# Substitutions in a minibinder against a Bacillota transposase protein

The starting design was a helical minibinder of 90 residues, modelled against a transposase IS204/IS1001/IS1096/IS1165 zinc-finger domain-containing protein from Bacillota, or possibly one domain of it. All structures and effects described here came from computation, not experiment.

Target: MDELIKLLDKNLICKSTKISTDSIYFYVESTRKNCTCPNCQMVSSRTHSRYKRSFQDLPIQEKKVIITLMNRKMFCDNPLCDRTTFAEYFSFIDSKAKKLED

Starting design: MEEIIRNLRELKDRGFYRGLFSLIVLVWLMLEEGVSRDIIAEALREVVRLYAEIMEEAKRQGEELSEEELERIQRRIINRFHELVEELRQ

The binder's helix 2 lay across a hydrophobic surface formed by the target's N-terminal helix (L4, I5, L7, L8) and strands (I24, F26, V65, I67). The beginning of helix 2 and the loop before it hydrogen-bonded to target D57. Binder helix 1 leaned against target L7, and helix 4 reached target L58.

## Step 1: I4→L, K12→A and Y17→F

Once this variant was adopted, the binder was predicted to bind about as before, and the starting design was kept. In helix 1, position 4 had no steady contact either way, while A12 gave up lysine's hydrogen bond to the backbone of target L7. In the following loop, F17 kept tyrosine's contact with target K99 and added F92 and K96. Gains and losses may have cancelled.

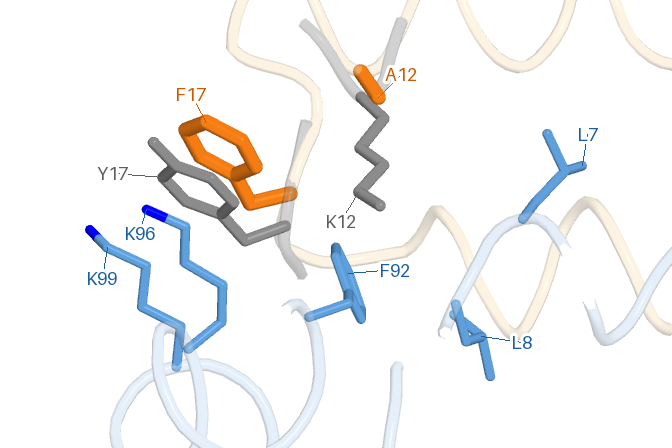
Binder Y17→F and K12→A near target L7, F92, K96 and K99, with old side chains gray, new ones orange and target residues blue. Throughout, dashed lines are the polar contacts of just the one model drawn; the text counts only contacts that most of the models share.

## Step 2: R18→W, F21→H and V25→M

These substitutions left a weaker predicted binder and were dropped. Loop residue 18 traded target L58 for K96 and L100. In helix 2, H21 gained a hydrogen bond to target D57 and shifted from I5, F26 and V65 toward F55, F92 and K96, while M25 lost target I60. Polar histidine may have suited these greasy surroundings poorly, but its effect was not isolated.

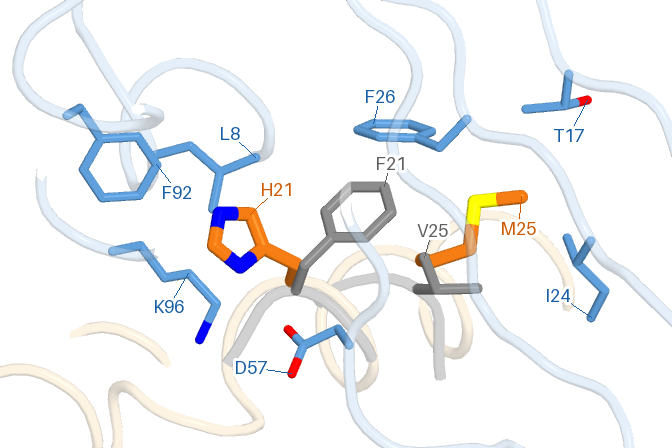
Binder F21→H and V25→M among target L8, I24, F26, D57 and F92.

## Step 3: I5→R, K12→R and F21→L

Placed in the starting design, this set left predicted binding about where it was and was not retained. In helix 1, R5 exchanged nonpolar contacts for a salt bridge with target E3, and R12 preserved the bond to the target L7 backbone. The smaller L21 lost target I5 and F26 but still met L8, D57, V65 and I67.

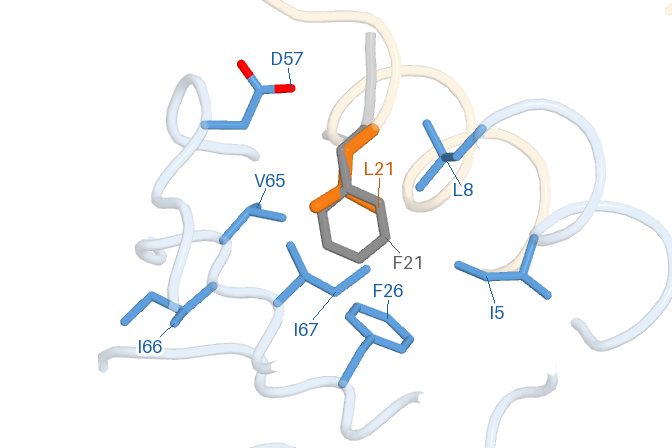
Binder F21→L with target I5, L8, F26, D57, V65 and I67.

## Step 4: L20→F, I24→Y and Q74→R

What these substitutions produced was tighter predicted binding, and the variant became the best design so far. In helix 2, F20 moved from target L8 to L7 and F92, adding a backbone hydrogen bond to D57. Y24 retained target L4, L7 and L8, reached F26, and hydrogen-bonded to the backbone of L4 and I5. Position 74, in helix 4, only grazed target L58 either way. The rings plausibly filled the hydrophobic surface better, though this step could not apportion credit.

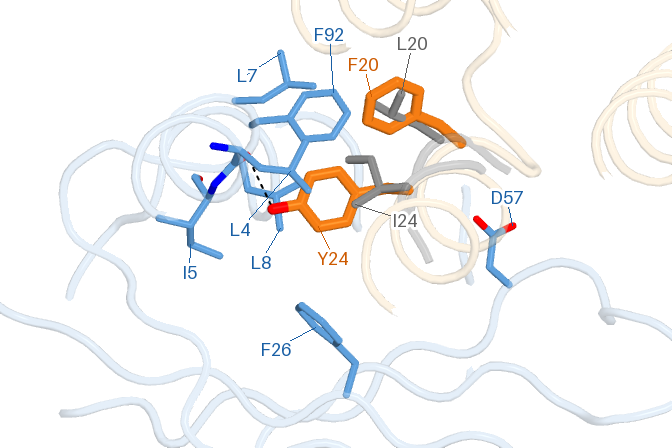
Binder I24→Y and L20→F with target L4, I5, L7, L8, F26, D57 and F92.

## Step 5: S22→A

Once S22→A was adopted, the binder was predicted to bind far more loosely, so serine stayed. Early in helix 2, it had hydrogen-bonded to the backbone of target L58 and nestled against D57, I60 and V65. Alanine kept the backbone bond to D57 but otherwise touched only L58. The missing hydroxyl probably mattered, since a backbone group within an interface needs a polar partner in place of water.

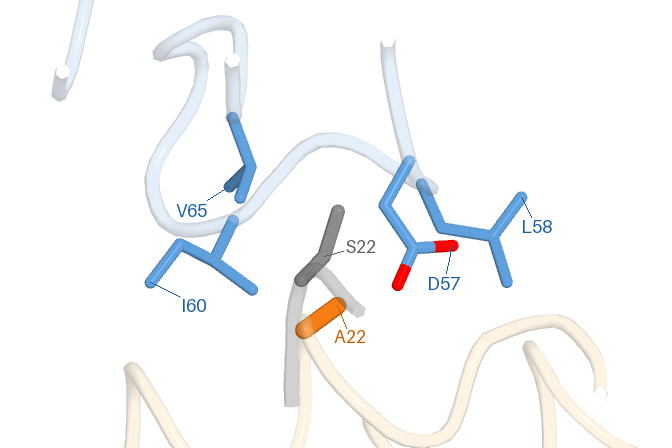
Binder S22→A beside target D57, L58, I60 and V65.

## Step 6: R18→F, G19→I and W28→Y

This trio left a far weaker predicted binder, with no reliable placement on the target, and was discarded. In the loop, R18 had touched target L58 and G19 had bonded to D57; in helix 2, W28 had covered target M1, L4, I5, C14 and F26. Isoleucine cannot adopt all of glycine's backbone shapes, and tyrosine is smaller than tryptophan, but any of the substitutions could have been responsible.

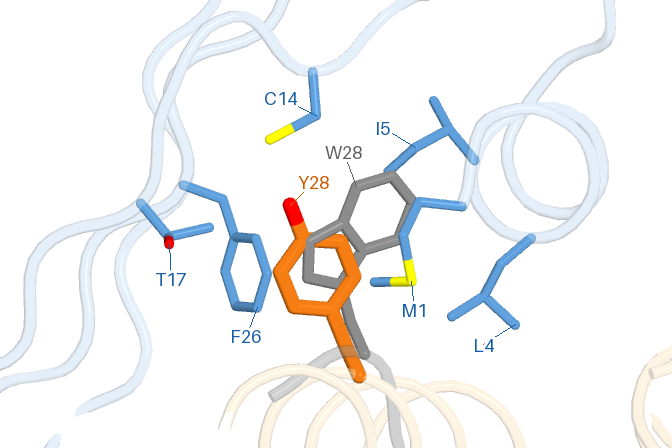
Binder W28→Y with target M1, L4, I5, C14, T17 and F26.

## Step 7: F20→Q, V25→I and L26→Q

In the best design so far, these helix 2 substitutions left predicted binding essentially unchanged and were not kept. Q20 lost the ring's contacts with target L7 and F92 and only brushed D57. I25 retained target F26 but lost V65, and Q26 met target I60 as leucine had. The contacts did not explain why these losses cost so little.

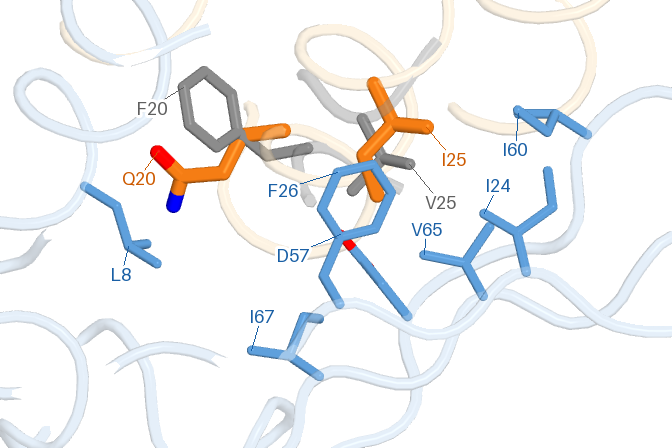
Binder V25→I and F20→Q near target L8, F26, D57, V65 and I67.

## Step 8: R75→Q

R75→Q produced practically unaltered predicted binding, and arginine remained. Both side chains reached from helix 4 to target L58 and P59, with glutamine adding a hydrogen bond to the P59 backbone. The positive charge therefore seemed dispensable here, and the extra bond brought no evident benefit.

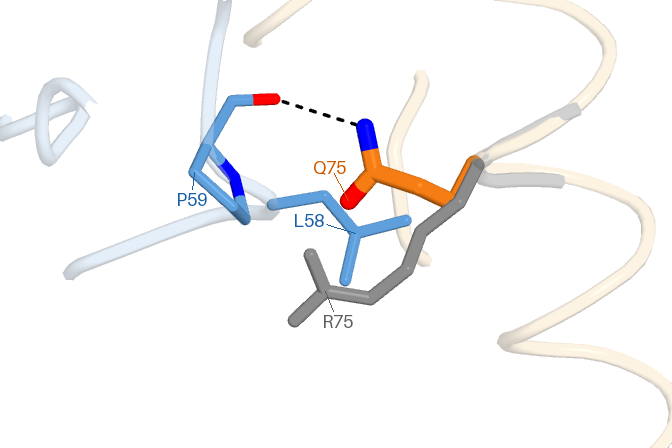
Binder R75→Q beside target L58 and P59.

## Step 9: R9→F

With R9→F adopted, the binder was predicted to bind more loosely, and the substitution was dropped. This helix 1 position touched target L7 with either side chain, but binder L8 and F20 lost their own contacts with it. The rigid ring may have displaced its neighbors without gaining a new partner.

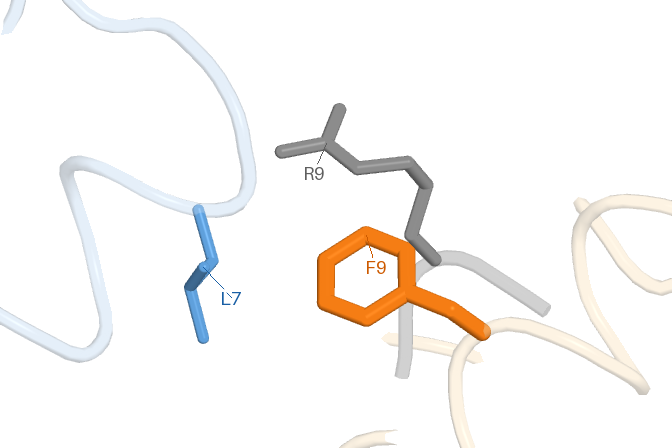
Binder R9→F against target L7.

## Step 10: L8→N

L8→N left a roughly equal predicted binder and was not carried forward. The helix 1 leucine had rested against target L7, whereas asparagine made no steady contact. The pose shifted, bringing binder E2 to target E3 and binder Y17 to target L7, which may have compensated.

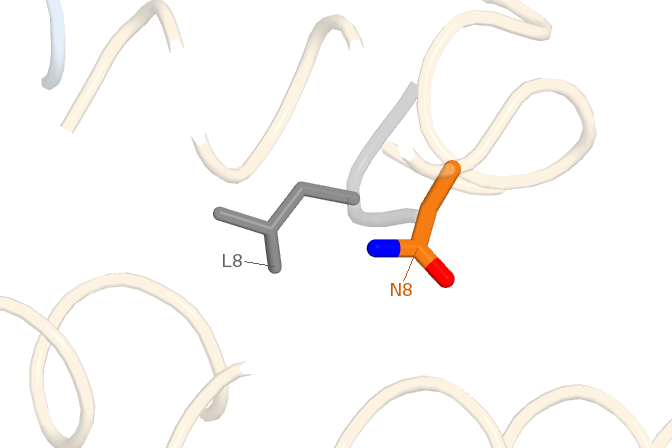
Binder L8→N, with the old binder laid onto the new pose and no target residue close enough to draw.

## Step 11: M1→H, F21→M and S22→Y

These substitutions shifted predicted binding sharply for the worse, left no trustworthy pose, and were discarded. The binder's terminal M1 had scarcely met the target, but F21 and S22 had both gripped the region around target D57. A bulky tyrosine in serine's small space was a plausible cause, although it was never tried alone.

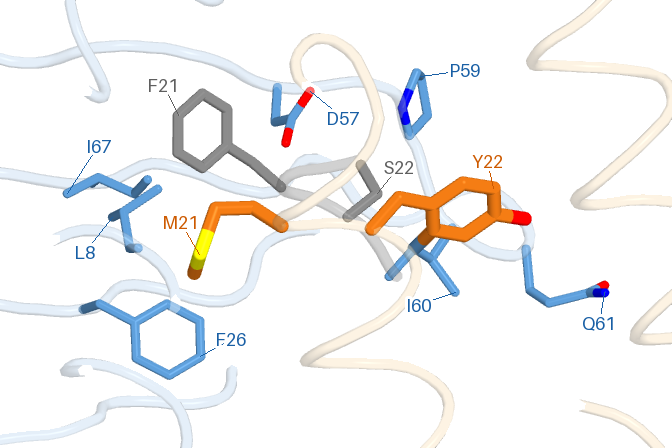
Binder F21→M and S22→Y near target L8, D57, P59, I60 and I67.

## Step 12: F21→L

What F21→L produced was tighter predicted binding, giving a new best design so far. Phenylalanine had touched target L8, D57, I67, F92, I93 and L100; leucine kept only D57 and I67, along with the backbone bond to D57. The shorter contact list did not explain the gain. Leucine may have fitted more easily beside the rings at binder positions 20 and 24, which were absent in step 3.

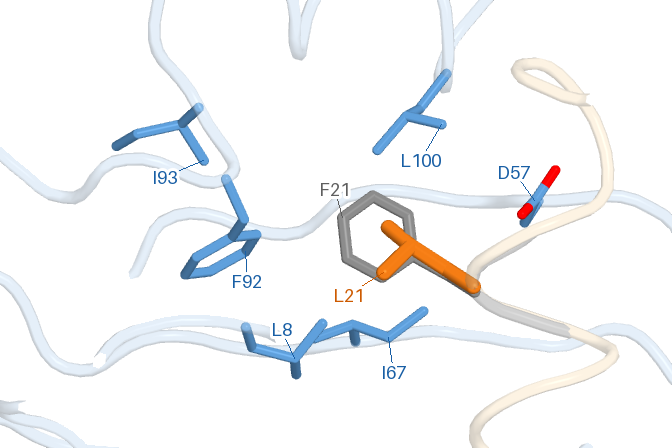
Binder F21→L with target L8, D57, I67, F92, I93 and L100.

## Step 13: F20→L

Once F20→L was adopted, the binder was predicted to bind much more loosely, so F20 stayed. Leucine lost the contact with target L7 and the backbone bond to D57, while binder S22 slipped away from target I60 and V65. The ring may have helped seat the start of helix 2 in this design, though glutamine had been tolerated in the different setting of step 7.

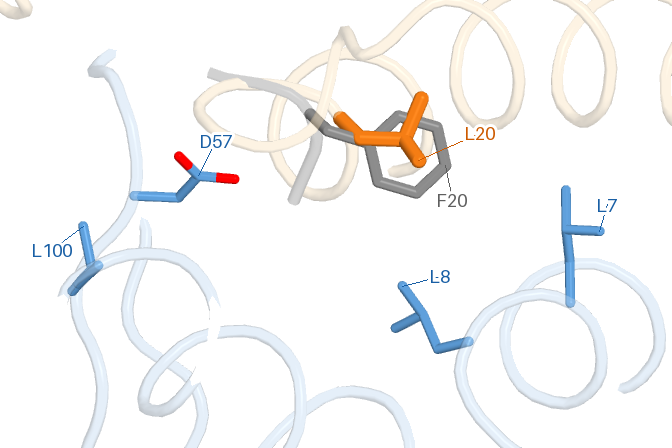
Binder F20→L near target L7, L8, D57 and L100.

## Step 14: L21→A

L21→A left a much weaker predicted binder and was rejected. Alanine still bonded to target D57 through its backbone but no longer reached I67, and binder F20 lost its own bond to D57. Together with step 12, this suggested a preferred size: a methyl group left the hydrophobic site underfilled, while leucine suited it better than phenylalanine.

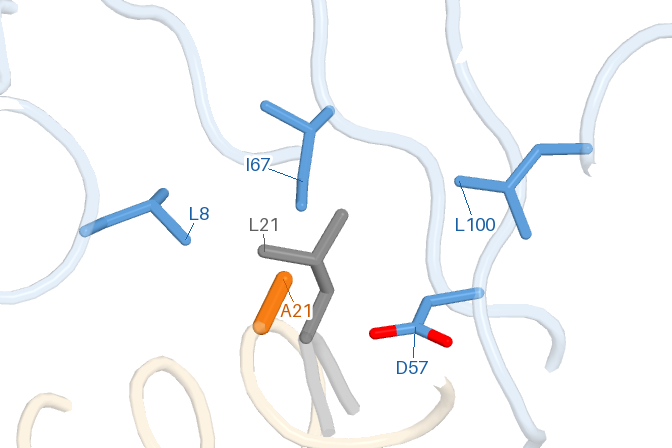
Binder L21→A with target L8, D57, I67 and L100.

## Step 15: F20→Y

Placed in the best design so far, F20→Y shifted predicted binding strongly downward and was dropped. Tyrosine touched target L8 instead of L7 and lost the backbone bond to D57. Farther along helix 2, binder L29 and E32 let go of target T17. Accommodating a hydroxyl on the rigid ring may have nudged the helix out of place.

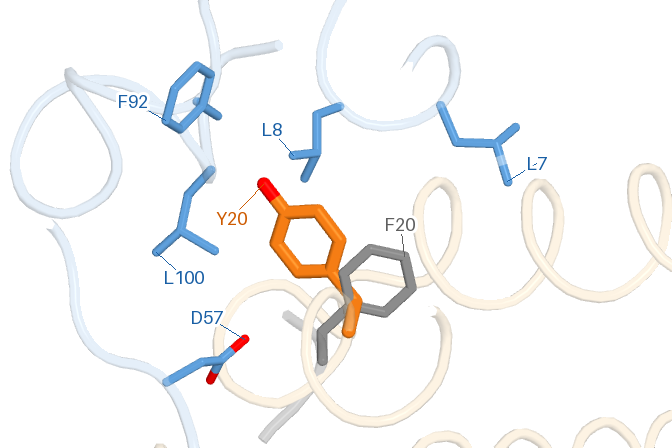
Binder F20→Y near target L7, L8, D57, F92 and L100.

## Step 16: R74→Q

Restoring glutamine with R74→Q produced weaker predicted binding, so arginine was retained. Either residue only skimmed target L58 from helix 4. However, binder R18 lost its salt bridge with target D57 and its contact with L58, and binder G19 lost its bond to D57. R74 may thus have supported that binder loop indirectly.

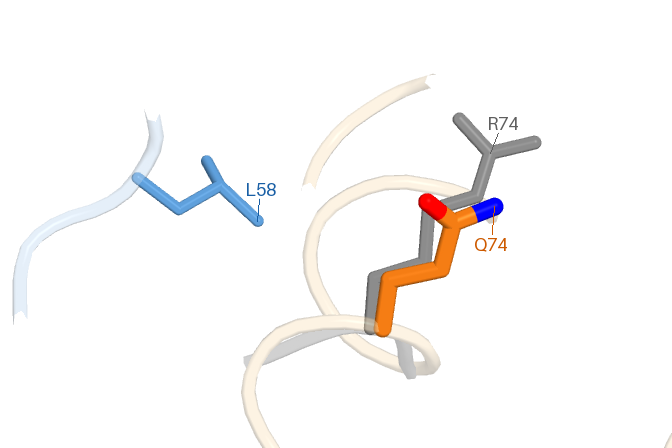
Binder R74→Q near target L58.

## Step 17: L31→F

With L31→F adopted, the binder was predicted to bind much as before, and leucine stayed. The larger helix 2 side chain kept target M1 and added L4, but binder F20 lost target L7 and binder S22 lost target I60. More contact at one end of the helix may have been offset at the other.

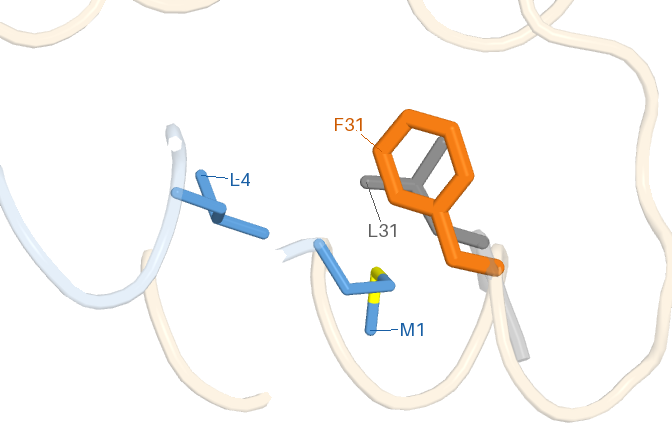
Binder L31→F beside target M1 and L4.

## Step 18: F16→Y

F16→Y left a far weaker predicted binder and was discarded. Neither ring steadily touched the target, so direct contacts offered no explanation. Nearby, binder Y17 lost target K99 and binder R18 lost its salt bridge with target D57. The hydroxyl may have disturbed the shape of the loop carrying these residues.

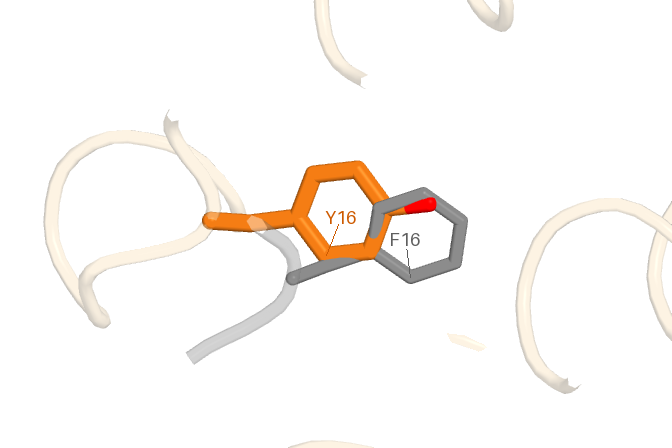
Binder F16→Y, with no target residue close enough to draw.

## Step 19: Y24→F

Y24→F shifted predicted binding favorably and was carried forward. Phenylalanine gave up the hydrogen bonds to the backbone of target L4 and I5, but kept L4, L7, L8 and F26 and added nonpolar contact with I5. Binder L21 also reached target L8. In this hydrophobic site, those bonds apparently had not repaid the cost of stripping water from tyrosine's hydroxyl.

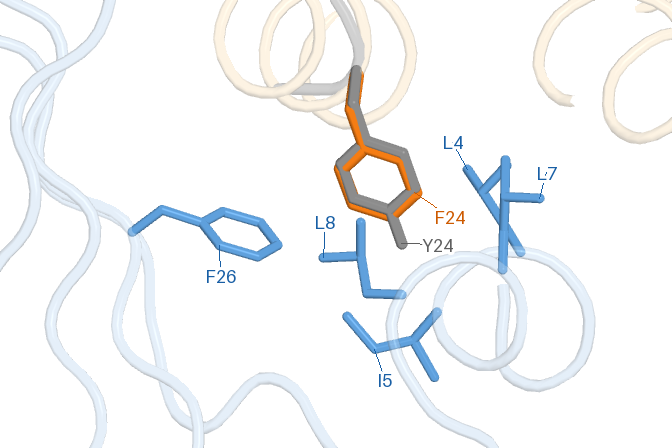
Binder Y24→F among target L4, I5, L7, L8 and F26.

## The final design

The best design overall carried L20→F, F21→L, I24→F and Q74→R. It was predicted to bind far better than the start, with a confidently modelled interface.

Final design: MEEIIRNLRELKDRGFYRGFLSLFVLVWLMLEEGVSRDIIAEALREVVRLYAEIMEEAKRQGEELSEEELERIRRRIINRFHELVEELRQ

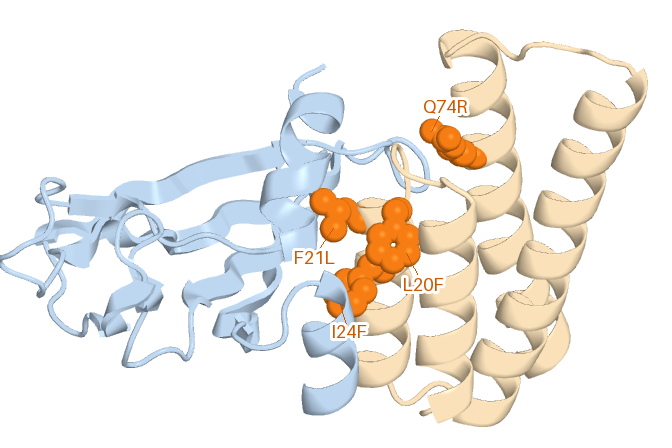
The final complex, with the target pale blue, the binder pale orange and side chains that differ from the start as orange spheres.

## What this target wants from a binder

The predictions favored a helix laying well-fitted nonpolar side chains across the target's N-terminal helix and strands. Phenylalanine was preferred at binder position 24, among target L4, I5, L7, L8 and F26, and at position 20, against target L7 and F92. Position 21, reaching target I67, did best with medium-sized leucine. Binder V25, W28 and L29 extended this surface, though none was varied alone.

They also favored a precise polar anchor on the target's D57–L58 loop: backbone hydrogen bonds from binder residues 19 to 22, a salt bridge from R18, and a small hydroxyl-bearing serine at 22. Binder F16 and R74 appeared to support this arrangement with little direct contact, whereas positions 8, 31 and 75 tolerated the substitutions tried.

The models argued against tyrosine at binder positions 16, 20 and 24, leucine at 20, alanine at 21 or 22, phenylalanine at 9 and glutamine at 74. They rewarded close fit around an intact anchor more consistently than additional contacts or hydrogen bonds.